# A minibinder at the surface of acyl-CoA thioesterase-1

The target is acyl-CoA thioesterase-1 from Caulobacterales, possibly a single domain of the protein: MRITMLGDSLTAGYGLRAGEALPVRLQTELKRLGHPAAVSNAGVSGDTTSDGLRRIDRDVPDDTCLCIVALGANDMMQLLATDQLRKNLDAIFERLSARAIPAMLCGMRAPPWFGLYAIAFDGVFAEVARRHRIALYPFLLDGIALNPAYALADRLHPNAKGIDVIARRLAPSVAKVLTRYPDCPTELSPSI

The starting binder is a miniprotein of 63 residues: MKLKEKLRSIIRYEFKDDPELKKKLEEILENAAKEDDPEKGLEEFKIFLLYKIKEHRAKKRRR

Structure prediction before any mutation:
């Protein structure tokens, strides 16, 4: 069973060792919960939703049983229009649906001092998930957001301890979503 | 108060070549200063601003 994480630096493991990246830690937690899966890292540091859309056919393999989309943080950091964020996420899930790839969305939240932008930004993820009838993990950085104990020296990107918290919190939701797609192969079958 | 005015001066200096972004950053600074804990809000905004400065300088170098 292949899970593909389409994401940004939060997925890629910016500033971390390869074994510390979120896909690796999520794979470990899923195995511990009795839901073994190969979790492929399709994270690219700095990527927006527009960037993710451009590479989705290249970086999400056809044998993906679940695509976890974790994009939007860089759209916020770049202050990109929230209507554009919504359109890009819609296009991502439309493309995954056209390829018959099940998906789930990891939500992002802006700091409240972004004002009206934060209200609009935060609302996009629930709206998109509802429209495409996919599972939403409400807030990817829940448990570590804005906490320096879980950040690298830049006080922005998660450290390895922060990634472990994220993986432990995310894994039960992923495991639940996997039960919706029981027909996905759990092992690679040889083909002739 | 002192941190707020320092951050405003930095925004005016670093983003003088992009008035639209400068205006957005000044608005966000005002919001951060109005948080229930203004010192925490301003410290968090400072981290965001440092990121925006780094990004803005990198864009100018690509030219």
């Amino acid at each position: 069973m292949r899970i593909t994480m389409l994401g940004d630096s939060l997925t890629a493991g910016y500033g971390l060792r390869a074994g510390e990246a979120l896909p690796v830690r999520l794979q470990t937690e899923l195995k511990r919960l009795g839901h073994p899966a190969a979790v492929s890292n399709a994270g690219v540091s700095g990527d927006t939703t527009s960037d993710g859309l451009r590479r989705i056919d290249r970086d999400v393999p056809d044998d993906t049983c679940l695509c976890i989309v974790a994009l939007g943080a860089n759209d916020m950091m770049q202050l990109l229009a929230t209507d554009q964020l919504r359109k890009n996420l819609d296009a991502i899930f439309e493309r995954l649906s056209a390829r018959a790839i099940p998906a789930m969305l990891c939500g992002m939240r802006a700091p409240p001092w972004f004002g009206l932008y934060a209200i609009a930004f935060d609302g996009v993820f629930a709206e998109v998930a509802r429209r495409h009838r996919i599972a939403l993990y409400p807030f990817l950085l829940d448990g570590i957001a804005l906490n320096p104990a879980y950040a690298l020296a830049d006080r922005l990107h998660p450290n390895a301890k922060g990634i472990d918290v994220i993986a432990r919190r995310l894994a039960p939701s992923v495991a639940k979503v996997l039960t919706r797609y029981p027909d996905c192969p759990t092992e690679l079958s040889p083909s002739i | 108060m002192k941190l707020k005015e320092k951050l405003r001066s930095i925004i005016r200096y670093e983003f003088k070549d992009d008035p639209e972004l400068k205006k957005k950053l000044e608005e966000i600074l005002e919001n951060a200063a109005k948080e229930d804990d203004p010192e925490k809000g301003l410290e968090e905004f400072k981290i965001f601003l440092l990121y925006k400065i780094k990004e803005h300088r990198a864009k100018k170098r690509r030219r």

The site is a largely hydrophobic patch made of the target's M77, L79, W113, F114, L146 and L156, with the polar Q78 and R155 alongside. The binder meets it with helix 2, helix 3 and the loop between them.

Nothing here is measured in a laboratory: the structures are predicted, and each effect is judged from those predictions. Every mutant is made from, and compared with, the best design so far, called the template.

## Around the target's W113

The first mutation is E44->F, in the binder's helix 3. The glutamate hydrogen-bonds to the target's W113 and rests against both that residue and L146. This mutant is predicted to bind far more loosely, and the template stands.

F44 touches more of the target (P111, W113, F114 and L146), but it cannot make the hydrogen bond. The binder's F48 also loses W113, while its K40 reaches the target's L146 and its K46 comes near the like-charged R155. Extra hydrophobic contact seems a poor trade for a well-placed polar partner.

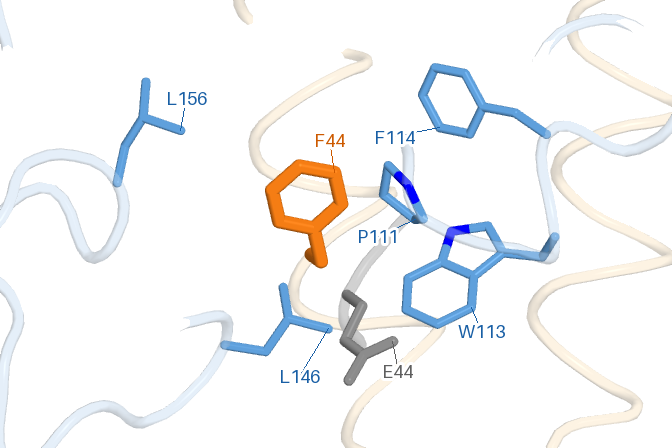
E44->F beside the target's P111, W113, F114, L146 and L156, with the old side chain in gray, the new one in orange and target residues in blue. Here and below, any dashes link polar atoms that lie close in one sampled model; the discussion ignores those that don't recur across predictions.

In the binder's loop, E35 leans on the target's W113. Given E35->P, the mutant is expected to fall short of the template, and it is set aside. Proline keeps no consistent contact with the target. Losing the touch on W113 may account for the cost, and proline's rigid backbone could add to it.

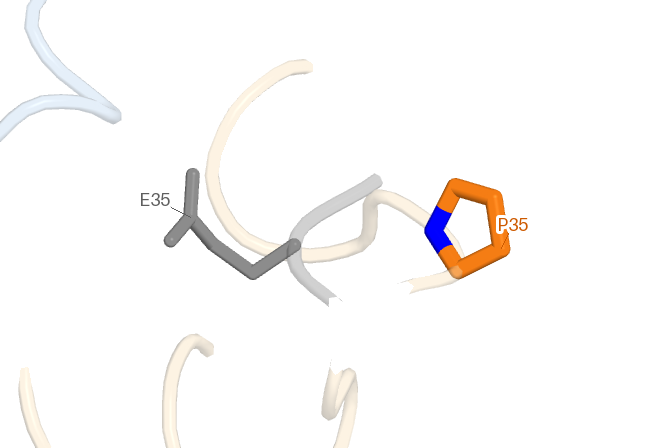
E35->P, with the old binder superimposed on the new pose and no target residue near enough to be drawn.

I28, in the binder's helix 2, fits against the target's L79, W113 and F114. In the model, I28->H appears to impair binding, so isoleucine stays. Histidine reaches the same three residues, though the binder's E35 slips off W113. The likely difficulty is chemical: a polar imidazole ring is a poor match for a leucine and two aromatic side chains.

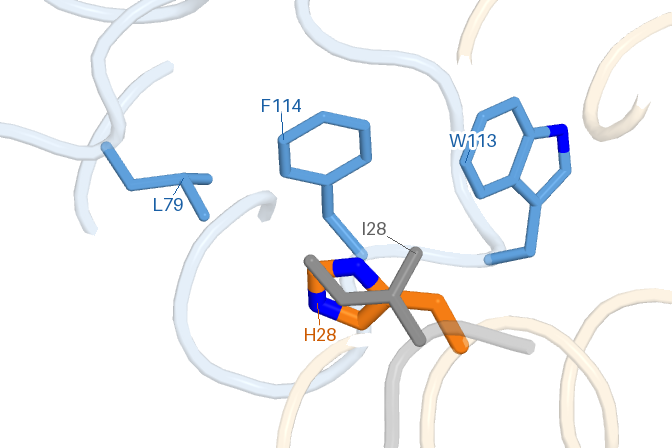
I28->H with the target's L79, W113 and F114.

One turn along helix 2, the binder's N31 lies against the target's W113 and hydrogen-bonds to its backbone. With N31->L, the prediction is a binder likely to be much looser than the template, and the mutation is dropped.

The mutant has no reliably predicted placement on the target, so its contacts cannot be read. Leucine is close to asparagine in size but has no amide, which suggests that the backbone hydrogen bond helps to fix the binder in position.

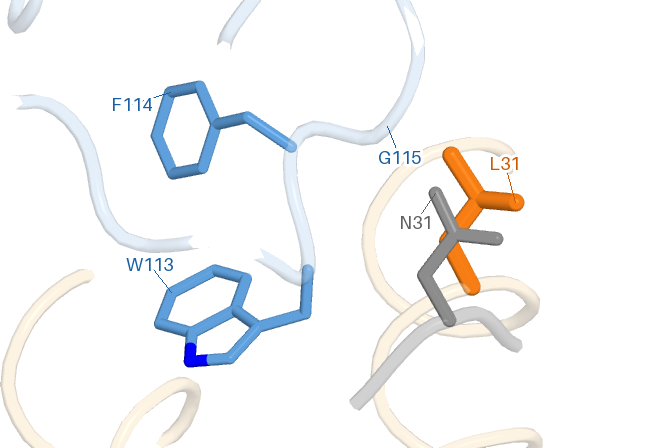
N31->L with the target's W113, F114 and G115.

E35->A shortens the binder's loop glutamate, which rests on the target's W113, to a methyl group. In a word, the predicted result is worse, and the template is unchanged. Like proline, alanine holds no lasting contact with the target. Since alanine puts little strain on a backbone, the missing contact becomes the simpler explanation for both mutants.

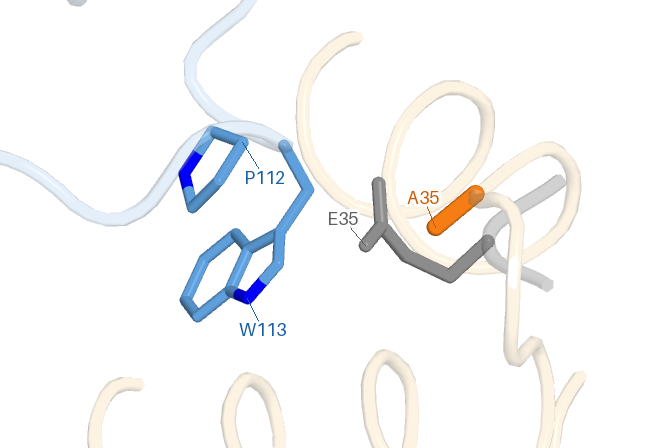
E35->A with the target's P112 and W113.

E35->V puts a branched, uncharged side chain at the same point of contact with the target's W113. This mutant is predicted to bind about as well as the template, which is retained. Valine does reach W113. Taken together, the three substitutions suggest that position 35 contributes a little carbon surface against the tryptophan and that its charge is dispensable.

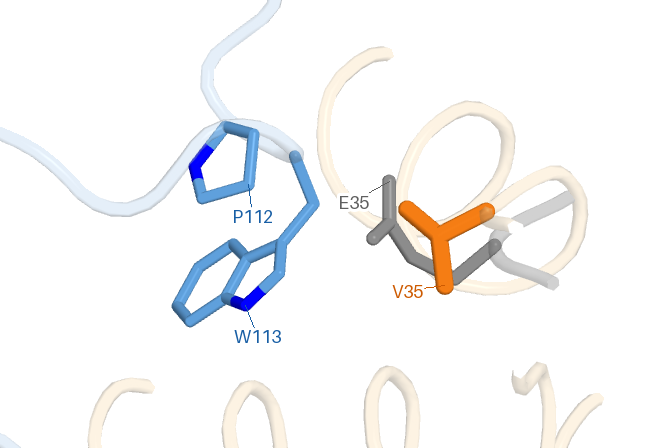
E35->V with the target's P112 and W113.

The binder's I28, set against the target's L79, W113 and F114, next becomes a small polar residue. With I28->S, the mutant is expected to bind less well than the template and is not kept.

Serine only grazes W113 and F114 and no longer reaches L79, while the binder's E35 shifts from W113 to P112. Histidine keeps the contacts and serine gives most of them up, yet both are unfavorable, so the position probably needs hydrophobic character as well as reach.

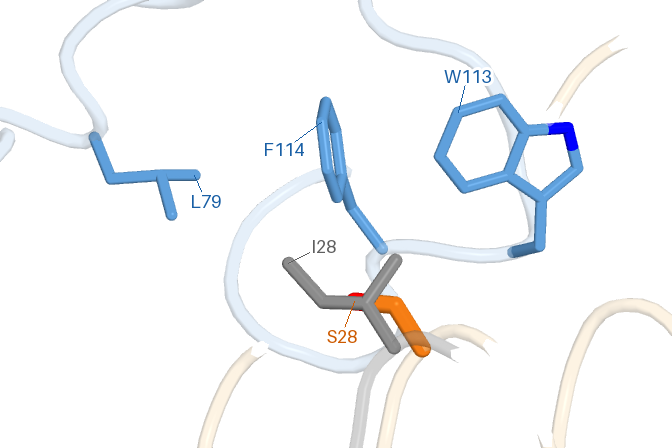
I28->S with the target's L79, W113 and F114.

## Where helices 2 and 3 meet the target

I47, in the binder's helix 3, lies against the target's R155. The mutation I47->A appears to have no real effect on predicted binding, and the template remains as it is. Alanine touches the neighboring L156 instead. The isoleucine's bulk therefore seems to add little here, or the new contact makes up for the old one.

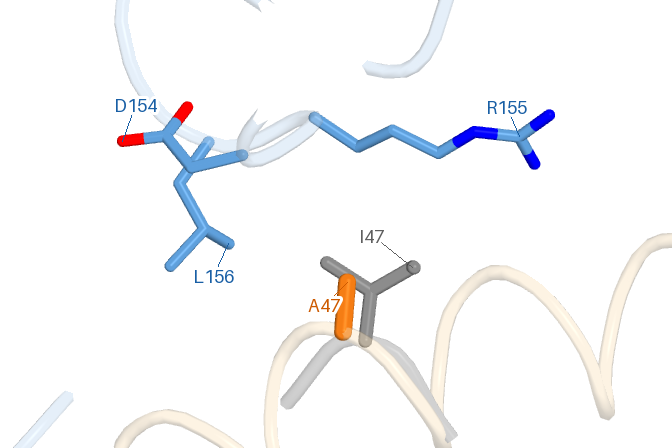
I47->A with the target's D154, R155 and L156.

E44->R reverses the charge of the binder's glutamate that hydrogen-bonds to the target's W113 and touches L146. The computed outcome is a binder likely to be far looser than the template, so E44 stays.

Arginine still lies against W113 but loses both L146 and the hydrogen bond. The indole NH of tryptophan is a donor, and neither arginine nor phenylalanine offers it an acceptor. That shared lack plausibly explains why two such different side chains both fare so poorly.

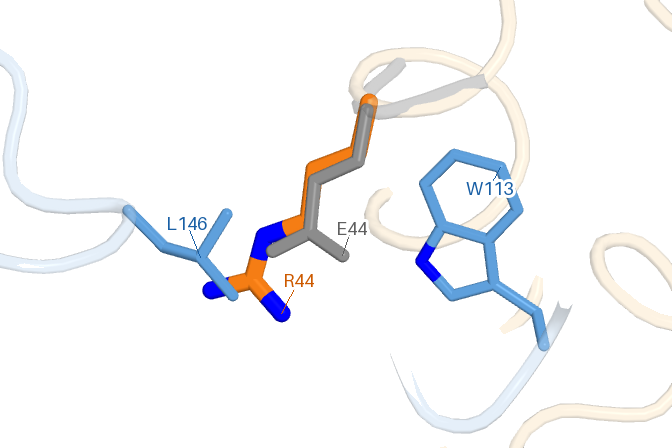
E44->R with the target's W113 and L146.

N31->F places an aromatic ring where the binder's asparagine touches the target's W113 and bonds to its backbone. The predicted verdict is worse, and the mutation is discarded.

Phenylalanine contacts W113 and G115, but the hydrogen bond is gone. Its broad ring may recover some of the loss, which would explain a milder penalty than leucine's. Neither hydrophobic residue matches the amide.

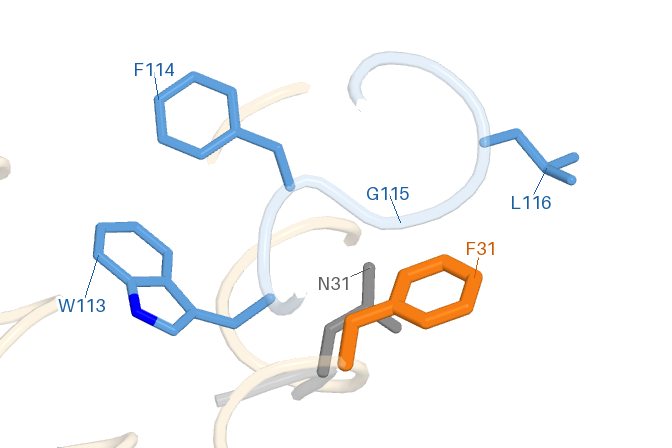
N31->F with the target's W113, F114, G115 and L116.

G41, in the binder's helix 3, has no side chain and only brushes the target's W113. With G41->A, the binder is predicted to hold the target more tightly, and this mutant becomes the template.

The added methyl group rests against W113, probably filling a small gap beside the ring. Alanine also favors a helix much more than glycine does, so it may steady the segment that presents the binder's E44, F45 and F48.

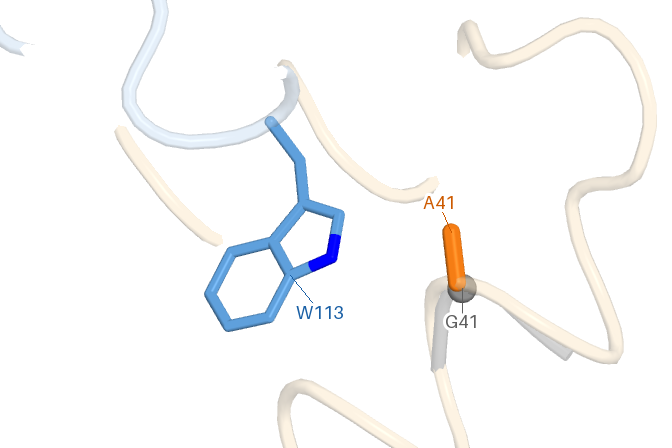
G41->A with the target's W113.

The binder's F48 spans the hydrophobic patch from helix 3, touching the target's M77, L79, W113 and F114. Given F48->T, the mutant is expected to fall far short of the template, which keeps its phenylalanine.

No dependable arrangement of the complex emerges for this mutant. Threonine is short and partly polar, and it presumably cannot replace a ring that joins four hydrophobic residues of the target.

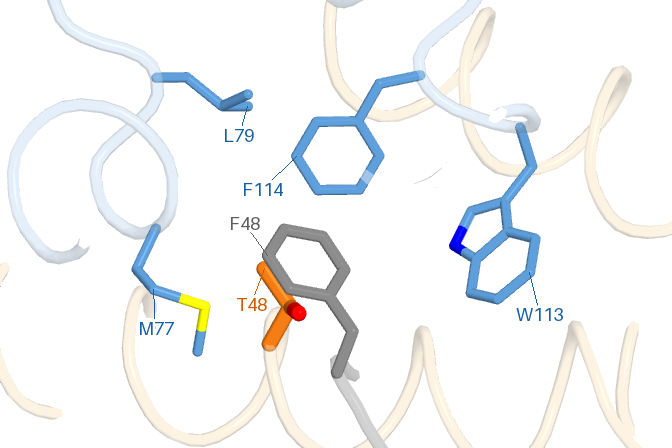
F48->T with the target's M77, L79, W113 and F114.

I28->M exchanges the binder's branched isoleucine, against the target's L79, W113 and F114, for a longer, unbranched chain. The change appears to improve modelled binding, and it joins G41->A in the template.

Methionine touches the same three residues. Elsewhere, the binder's E43 gains a salt bridge to the target's R155, while its E35 and A41 lose W113 and its Y51 loses L156. A flexible hydrophobic chain may fit the patch better and let the binder settle differently, although these mixed changes do not single out a cause. They also show that the contact at position 35 is not required in every setting.

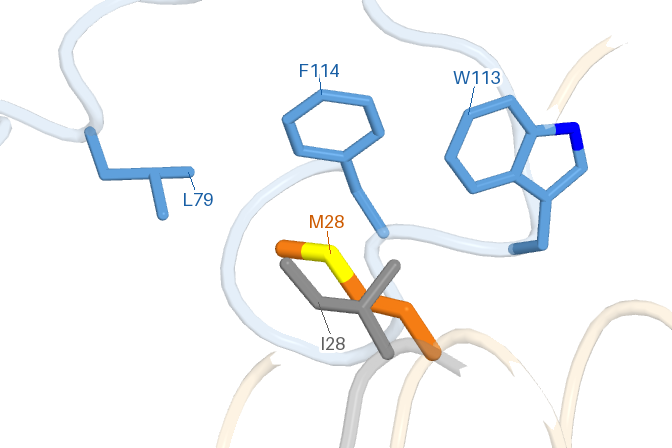
I28->M with the target's L79, W113 and F114.

## The side facing the target's M77 and Q78

K52, in the binder's helix 3, hydrogen-bonds to the backbone of the target's M77. With K52->Q, the binder is predicted to be on par with the template, and the lysine is left in place.

Glutamine makes a hydrogen bond to the same backbone, so a donor seems to suffice without a positive charge. The binder's F48 loses the target's L79 and its K46 approaches the like-charged R155, with no evident net cost.

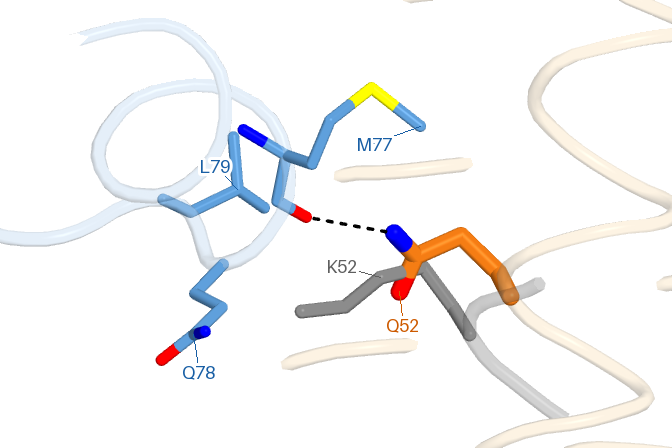
K52->Q with the target's M77, Q78 and L79.

F48->E puts a carboxylate in place of the binder's ring that touches the target's M77, L79, W113 and F114. In short, the prediction is much worse, and the template is kept.

E48 still touches M77, W113 and F114, but not L79. It forms a hydrogen bond to W113, while the binder's E44 loses its own. The binder also gains contacts from E35 to P112 and from A41 to W113, and a hydrogen bond from K52 to the backbone of Q78. These apparently cannot offset placing a charge among hydrophobic side chains. As with threonine, the loss of the large nonpolar ring is the likely problem.

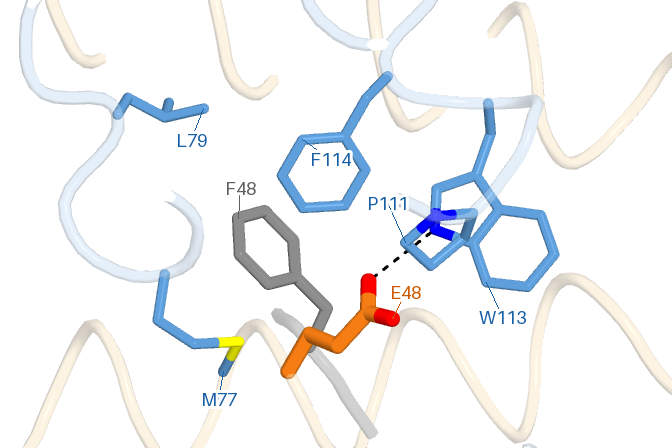
F48->E with the target's M77, L79, P111, W113 and F114.

Farther along the binder's helix 3, E55 makes only glancing contact with the target's Q78. The mutant carrying E55->R is predicted to bind much like the template and is not adopted. Arginine makes fuller contact with Q78, but at this probably exposed rim neither the added contact nor the reversed charge seems to count for much.

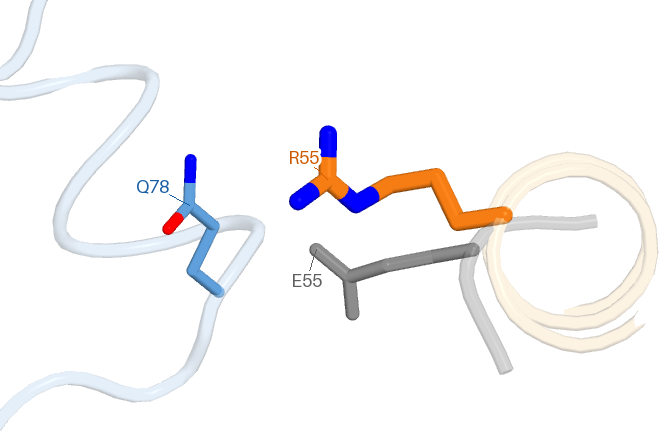
E55->R with the target's Q78.

## What the target wants

The best design overall carries G41->A and I28->M. Its interface is predicted with confidence, and it is expected to bind far better than the starting binder.

Its sequence is: MKLKEKLRSIIRYEFKDDPELKKKLEEMLENAAKEDDPEKALEEFKIFLLYKIKEHRAKKRRR

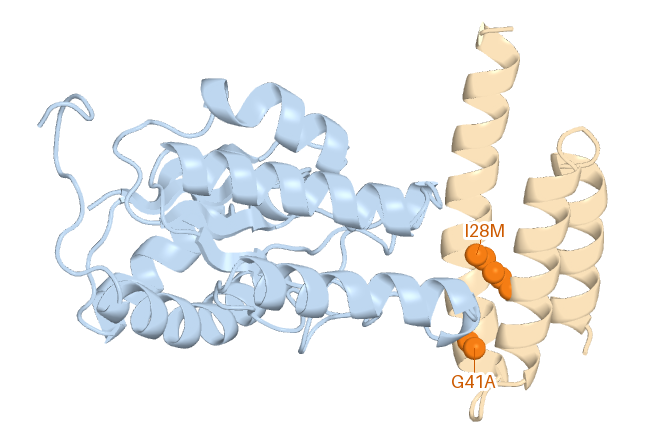
The whole final complex, with the target in pale blue, the binder in pale orange and the side chains that differ from the start as orange spheres.

The predictions favor a binder that surrounds the target's W113 with both hydrophobic surface and polar partners. A large nonpolar ring at binder position 48 covers the target's M77, L79, W113 and F114. Position 28 completes that cover with a hydrophobic chain, methionine being preferred to isoleucine. The binder's N31 bonds to the backbone of W113, and its E44 supplies an acceptor for the same residue. Alanine is favored over glycine at 41, although its direct contact does not persist in the final design.

The edges are more permissive: valine serves at binder position 35, alanine at 47, glutamine at 52 and arginine at 55. The binder's A32, F45 and Y51, and the salt bridge from its E43 to the target's R155, belong to the final interface but are not tested by mutation.

The predictions argue against polar or charged residues at 28 and 48, and against proline or alanine at 35. They also disfavor giving up the hydrogen bond at 31 or 44, even for a side chain that touches more of the target.